Mutating an antibody Fv against a streptococcal acyl carrier protein

The target was acyl carrier protein from Streptococcus: MTRQAIFEKVVAIAAEYLEEGVVLTEESSVQDGFADSVQLMEFIISLEDAFGIEISDDAVDQFSNLGSVVDYIEANIS

The starting Fv, numbered sequentially along each chain: VH: QVQLVQSGSELKKPGASVKVSCKASEYTSKYSRMNWVKQAPGQGFEWMGWISTNTGKPTYAQGFTGRFVFSLDTSVSTAYLQISSLKAEDTATYYCANSKGFLPVYWGQGTTVTVSS VL: DVVMTQTPPSLPVNPGEPASISCRSSQSLELFPSWTFLHWYLQKPGQSPQLLIYKVSKRASGVPDRFSGSGSGTDFTLKISWVEAEDVGVYFCSQSLYISTTFGGGTKLEIK

Backbone model:
């Protein structure tokens, strides 16, 4: 799966939690996109399901932007 | 490690305004939420809301949507709390706190605002 | 808002003795599959709050291992295996699960 394909899928999932019309990039902040911890964890669980991976609590703590999320997924799929 | 340094304590009269500053050693995308927290004398902490250090968009807790304004000057890594039309009930120590995600981790030393007639 | 209730409000302890502080939330702080958003702070006299324990049991950087946290759901405990003079201050629990962060009323730990 290409990095671009991973990014597009991540964006599609993240868009469920964000204001309509927001343009997401790899620089988009994970921390600013979610209203609370409930919404962030629902996003993380959706990523786990979509990519068939586990995302540890420590990994979530290291995410800063969507690029870092995509990097993690790319490193952990397969 | 983020260090937060707040402006000095203020003595004000009712009806005046105050602007508290909170200078961060750095802003990062990992610590993108700057919270403001009120501690009235002899009371616990009351979360006032936060401002995104990435976007400048504030979120105010219920009860803090009127006379309270959060702002940033990113060129000097400084957040501000402005309180207008000061009332006696605004007498408190105000803390800035930088969050990792939603968890306030690094706190400023506090700024005591005293409102007295 | 989630109400956080701490007991006791005051805790006099002799140096070298253990201490235990209870925090109860009005709602579960657990999020599926078991992430729990309960934290502990210490405010030493004349100082700002410092994070001690996050996510129930994880010690913040530089916090001695004599501090430990436990609990689940709505009931949580902070323990100090042996109290030292530097531990005096007010201990607060807090929750960061919902948008409105809330804090317990505090427990003042004092040396007898």
């Amino acid at each position: 799966m290409t990095r671009q394909a991973i990014f597009e899928k991540v964006v599609a999932i993240a868009a469920e939690y964000l204001e309509e019309g927001v343009v997401l990039t790899e620089e988009s902040s994970v921390q600013d996109g979610f209203a609370d911890s409930v919404q962030l964890m629902e996003f993380i669980i959706s990523l786990e399901d979509a990519f068939g991976i586990e995302i540890s609590d420590d990994a979530v703590d290291q995410f800063s932007n969507l690029g870092s999320v995509v990097d993690y997924i790319e490193a952990n799929i397969s | 490690q983020v260090q937060l340094v707040q402006s000095g304590s203020e003595l004000k009269k009712p009806g005046a305004s105050v602007k508290v500053s909170c200078k961060a050693s750095e802003y990062t995308s990992k610590y993108s939420r700057m919270n403001w927290v009120k501690q009235a004398p002899g009371q616990g902490f009351e979360w006032m809301g936060w401002i995104s250090t990435n976007t400048g968009k504030p979120t105010y807790a219920q009860g803090f949507t009127g006379r309270f304004v959060f702002s940033l000057d990113t060129s000097v890594s400084t957040a501000y709390l402005q309180i207008s039309s000061l009332k006696a009930e605004d007498t408190a120590t105000y803390y800035c706190a930088n969050s990792k995600g939603f968890l306030p981790v690094y706190w400023g030393q506090g700024t005591t605002v005293t409102v007295s007639s | 808002d989630v109400v956080m209730t701490q007991t006791p409000p005051s805790l006099p302890v002799n140096p070298g003795e253990p201490a235990s502080i209870s925090c109860r939330s009005s709602q579960s702080l657990e999020l599926f599959p078991s992430w729990t958003f309960l934290h502990w702070y210490l405010q030493k006299p004349g100082q700002s709050p410092q994070l001690l324990i996050y996510k129930v049991s994880k010690r913040a950087s530089g916090v001695p291992d004599r501090f430990s946290g436990s609990g689940s759901g709505t009931d949580f405990t902070l323990k100090i295996s042996w109290v030292e003079a530097e531990d005096v201050g007010v201990y607060f629990c807090s929750q960061s699960l919902y948008i409105s962060t809330t804090f317990g009323g505090g427990t003042k730990l004092e040396i007898k």

All structures and binding outcomes here came from prediction, and none was measured.

Round 1 introduced VH K100Q and G101W into CDR-H3, a large improvement for predicted binding. The starting Fv had not docked convincingly. Now VH W101 lay against the target's V30, Q31, F34, L40 and V60 and hydrogen-bonded to Q31 and the V60 backbone, while VH Q100 bonded to the target's D61 backbone. An indole filling a largely hydrophobic patch, where glycine offered no side chain, plausibly anchored the complex, though the mutations were not separated. The pair became the running best.

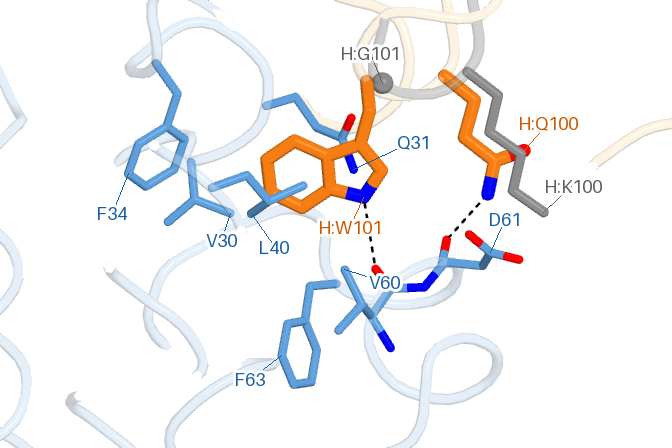
VH G101W and K100Q near the target's V30, Q31, F34, L40, V60 and D61, with old side chains gray, new ones orange and target residues blue. Dashes in these pictures mark polar contacts in a single prediction; the text follows the consensus of the predictions, so the two can differ.

In round 2, VH S32K and S52G with VL F37L and S96V appeared to strongly disfavor binding in the model. Both VH serines had touched the target's D32, with S52 hydrogen-bonding to it, and both VL residues had met the target's S37. No reliable pose remained, so the damage could not be assigned.

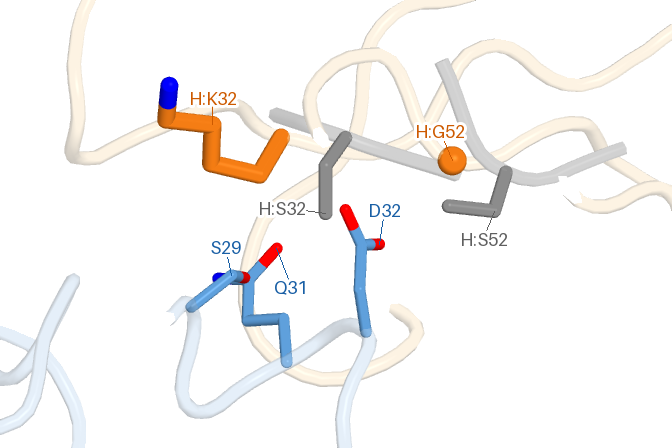
VH S32K and S52G beside the target's S29, Q31 and D32.

Calculations for round 3 indicated that VH S52D with VL Y54W heavily disfavored complex formation. In CDR-H2, D52 lost serine's hold on the target's D32, and VH W50 and N54 lost theirs too. Replacing a hydroxyl with a carboxylate beside another acid was a likely cause. The framework residue VL W54 made fuller contact with the target's D61, and VL K58 gained a salt bridge there, without compensating.

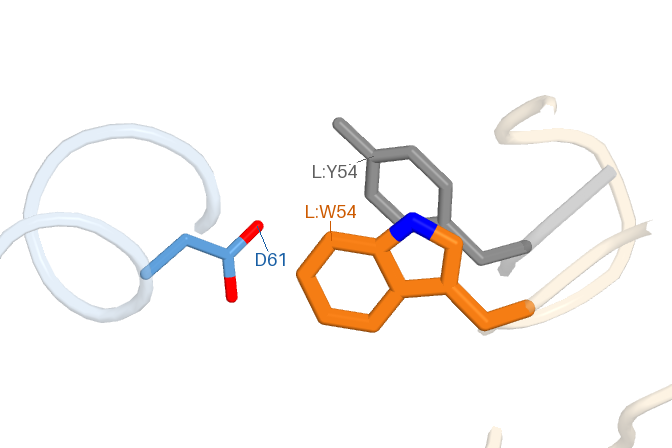
VL Y54W beside the target's D61.

The round 4 variant, VH K30L with VL F37Y, was predicted to bind far more loosely. In the two CDR1 loops, VH K30 had rested on the target's S64 and VL F37 on its S37. The complex no longer settled into a dependable arrangement, leaving no new contacts to explain why.

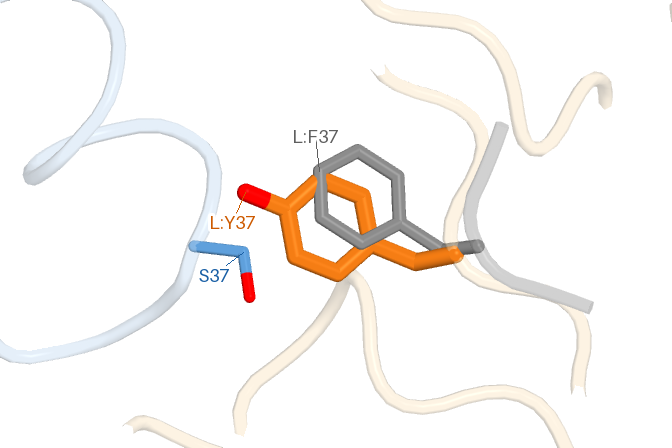
VL F37Y next to the target's S37.

With VL F32H, P33K, W35R and S96D in round 5, recognition was expected to improve. In CDR-L1, H32 reached the target's I45, and K33 formed a salt bridge with its E48 where proline had made no lasting contact. VL R35 gave up tryptophan's packing on the target's L40, I44 and V60, but kept M41, paired with D57 and bonded to the I55 backbone. VL D96 retained the backbone bond to the target's S37. Positive charge probably suited this acidic edge, even though VL K55 and K58 let go of D57. All four mutations were carried forward.

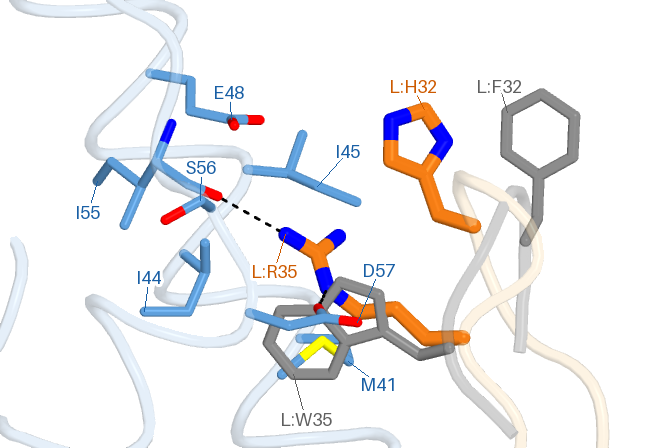
VL W35R and F32H near the target's M41, I45, E48, I55 and D57.

Round 6 combined VH S52R and S99K with VL D96H and Y98T, and the modelled interaction suffered badly. The original residues had contacted the target's D32, Q31, S37 and V38, respectively, and the variant had no trustworthy pose. Arginine might seem a good partner for an aspartate, but it may have been too large for serine's place. With four mutations, that remained a guess.

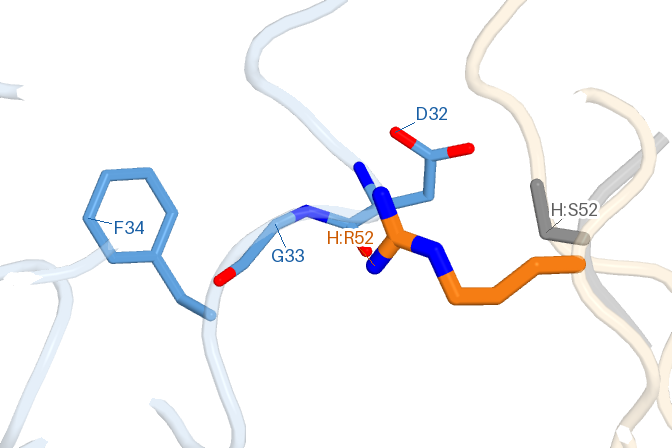
VH S52R, laid onto the earlier design's pose, near the target's D32, G33 and F34.

VL L97F and I99A, in CDR-L3, were a predicted setback in round 7. F97 kept the main-chain bond to the target's S37 and added packing there, while A99 grazed A35 and D36 as isoleucine had. However, VL Y98 left the target's V38, VH F102 left A35, and VH K57 lost a salt bridge to E19. The larger ring may have shifted its neighbors.

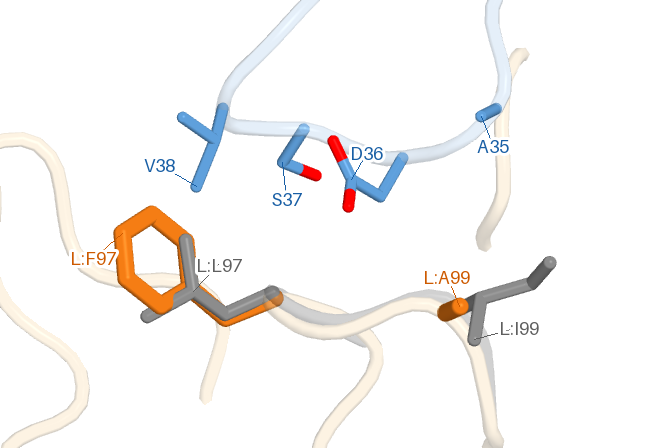
VL L97F and I99A by the target's A35, D36, S37 and V38.

Taken together, VH K30Y and R33F appeared binding-neutral in the round 8 prediction, and the running best stood. In CDR-H1, Y30 still touched the target's S64 and F33 its D32, but the old hydrogen bonds to Q31 and F34 disappeared. So did VH W50's contact with D32 and the VH K57 salt bridge. The contacts did not explain why these losses cost so little.

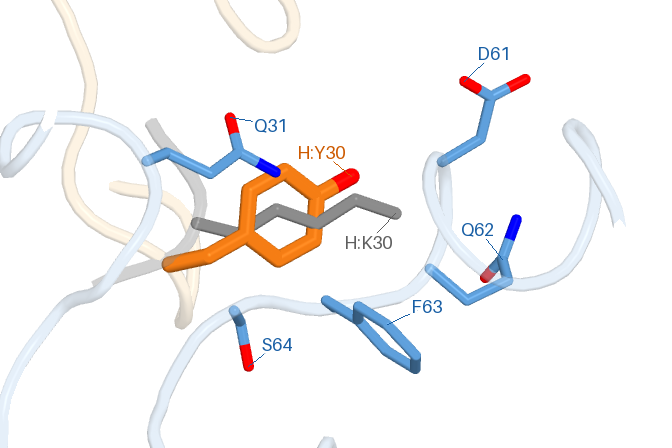
VH K30Y near the target's Q31, Q62 and S64.

In round 9, calculations indicated that VL Y98R with I99L was roughly neutral toward complex formation. R98 lay against the target's V38 as tyrosine had, presumably using its aliphatic stem, and L99 sat closer to A35 and D36. The added charge found no salt bridge, and neither mutation was kept.

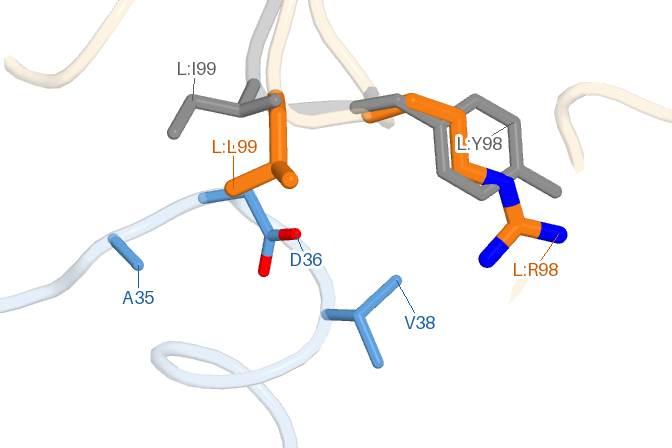
VL Y98R and I99L by the target's A35, D36 and V38.

VH S32T with VL L97F, in round 10, was computed to bind more loosely than the running best. VH T32 stayed on the target's D32 but lost the hydrogen bond to S29, as did VH N54, and VH S52 no longer packed against D32. VL F97 again added contact with the target's S37 while VH F102 lost A35, and VL K58 regained its bridge to D57. Two setbacks now shared L97F, which cast suspicion on it without isolating it.

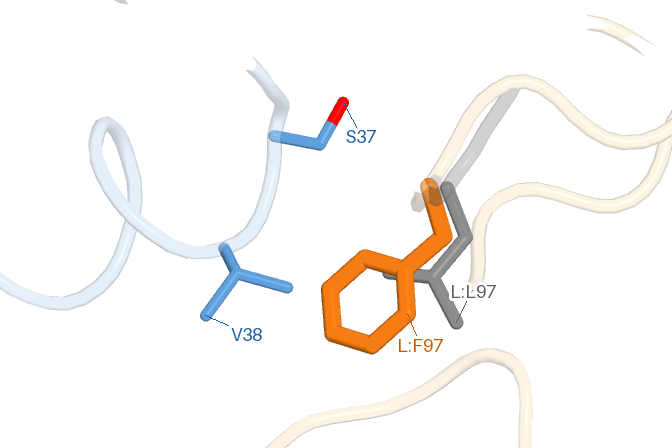
VL L97F beside the target's S37 and V38.

Once VH S99Y and VL K55N were made in round 11, predicted recognition deteriorated sharply. VH Y99 only brushed the target's Q31, like the serine before it. In CDR-L2, the shorter, uncharged N55 lost the salt bridge to the target's D61, although VL R35 picked one up. VH W50 and S52 also stopped packing on the target's D32, and VH N54 released S29, so the disturbance reached well beyond the mutated sites.

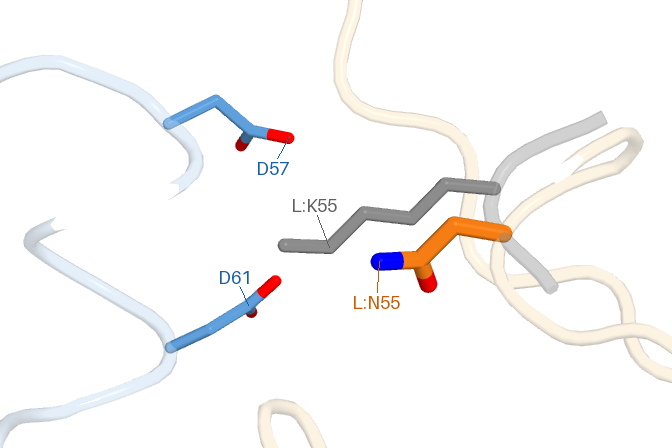
VL K55N near the target's D57 and D61.

The computed interaction suffered in round 12, with VH S32A and F102Y. VH Y102 preserved the ring's contacts with the target's F34, A35, D36, S37 and L40, and added hydrogen bonds to the F34 and D36 backbone. VH A32 kept the target's D32 but could not bond to S29. Burying a hydroxyl may have cost more than its bonds returned, but the contacts gave no clear answer.

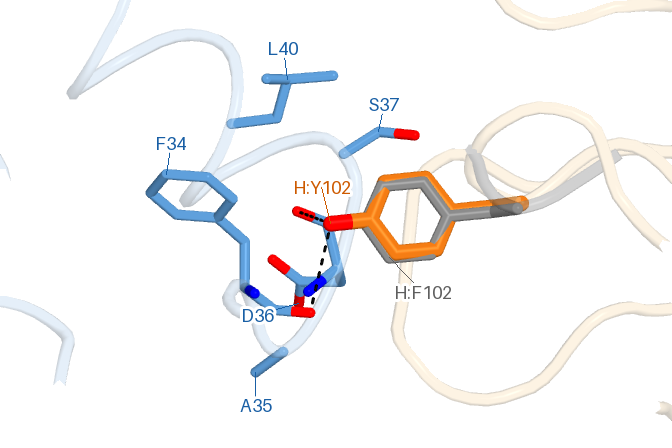
VH F102Y among the target's F34, A35, D36, S37 and L40.

Introduced in round 13, VH S29D and S32P were an improvement for predicted binding. VH D29 moved its contact from the target's S29 to S64, and VH P32 packed on the target's Q31 as well as D32. Both serines' hydrogen bonds to the target's S29 were gone, so those bonds seemed dispensable. Proline may have stiffened CDR-H1 in a shape that fitted this loop. The pair became the running best.

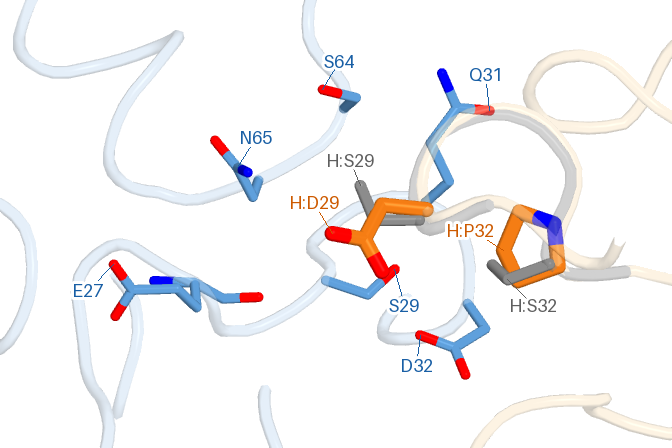
VH S29D and S32P near the target's S29, Q31, D32 and S64.

In round 14, VL L31A, R35H, L97R and Y98W appeared to disfavor modelled binding. VL A31 lost the target's V38 and most of its contact with M41. VL H35 hydrogen-bonded to the target's D57 but lacked arginine's salt bridges to E48 and D57. VL R97 kept leucine's contacts, while W98 left V38. Both hydrophobic cover and charge pairing had thinned, and either could have mattered.

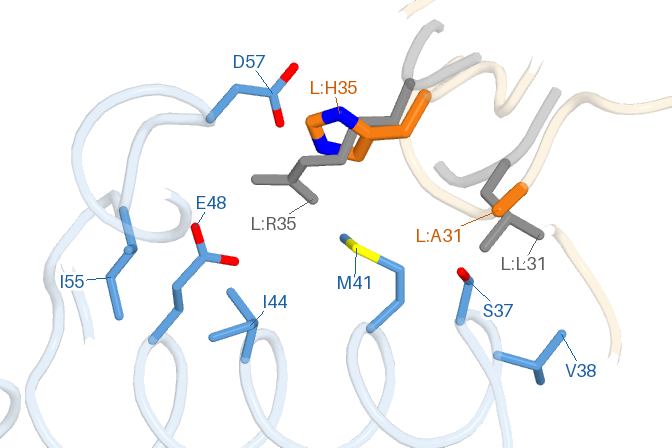
VL R35H and L31A near the target's V38, M41, E48 and D57.

Round 15 calculations indicated that VH D29S with VL H32Y was about neutral, and it was not adopted. VH S29 recovered its backbone bond to the target's S29. VL Y32 kept the target's I45 and gained a hydrogen bond to E48, while VH R33 and F102 lost packing on D32 and A35. This hinted that proline had supplied the round 13 gain, although VL Y32 could have masked a loss.

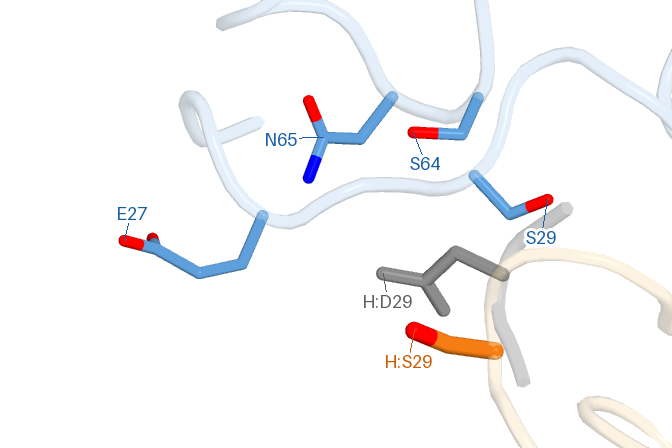
VH D29S near the target's E27, S29, S64 and N65.

In round 16, VL D96L with Y98V was predicted to bind much more loosely. VL L96 added packing on the target's D36 and VL I99 gained a backbone bond there, but VL V98 scarcely reached V38. Meanwhile VH R33, W50 and S52 all stopped packing on the target's D32. The new CDR-L3 contacts may have come at the expense of the VH side.

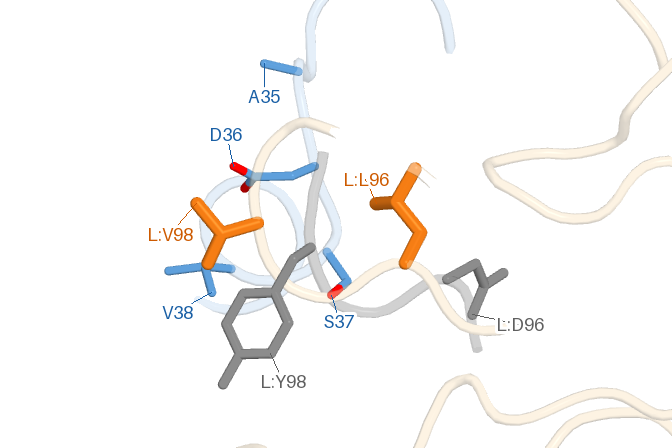
VL D96L and Y98V by the target's A35, D36, S37 and V38.

The best design overall came from round 13 and carried VH S29D, S32P, K100Q and G101W with VL F32H, P33K, W35R and S96D. It had a confidently modelled interface and far better predicted binding than the start.

Its sequence was: VH: QVQLVQSGSELKKPGASVKVSCKASEYTDKYPRMNWVKQAPGQGFEWMGWISTNTGKPTYAQGFTGRFVFSLDTSVSTAYLQISSLKAEDTATYYCANSQWFLPVYWGQGTTVTVSS VL: DVVMTQTPPSLPVNPGEPASISCRSSQSLELHKSRTFLHWYLQKPGQSPQLLIYKVSKRASGVPDRFSGSGSGTDFTLKISWVEAEDVGVYFCSQDLYISTTFGGGTKLEIK

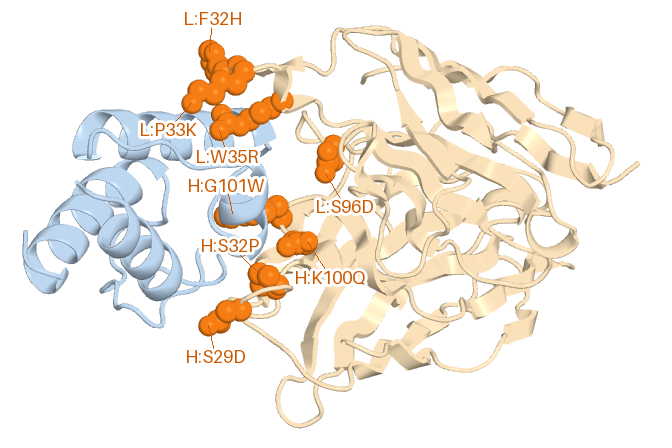
The final complex, with the target pale blue, the Fv pale orange and side chains that differ from the start as orange spheres.

The predictions favored an aromatic core in CDR-H3, with tryptophan at VH 101 on the target's V30, F34, L40 and V60, and phenylalanine at VH 102 along F34 to S37. Around the target's D32 they favored proline at VH 32 and neutral hydrogen-bond donors at VH 52 and 54, backed by VH W50. Basic side chains at VL 33, 35, 55 and 58 matched the target's E48, D57, D61 and D58. VL L31 and F37 covered the target's M41, and CDR-L3 held S37 through its backbone, with a long side chain at VL 98 reaching V38.

The predictions argued against replacing VH S52 or VL F37, placing phenylalanine at VL 97, shortening VL 98, removing the charge at VL 35 or 55, and loosening several contacts with the target's D32 at once. Every round combined mutations, so these preferences remained inferences, and extra local contacts were no guarantee of better predicted binding.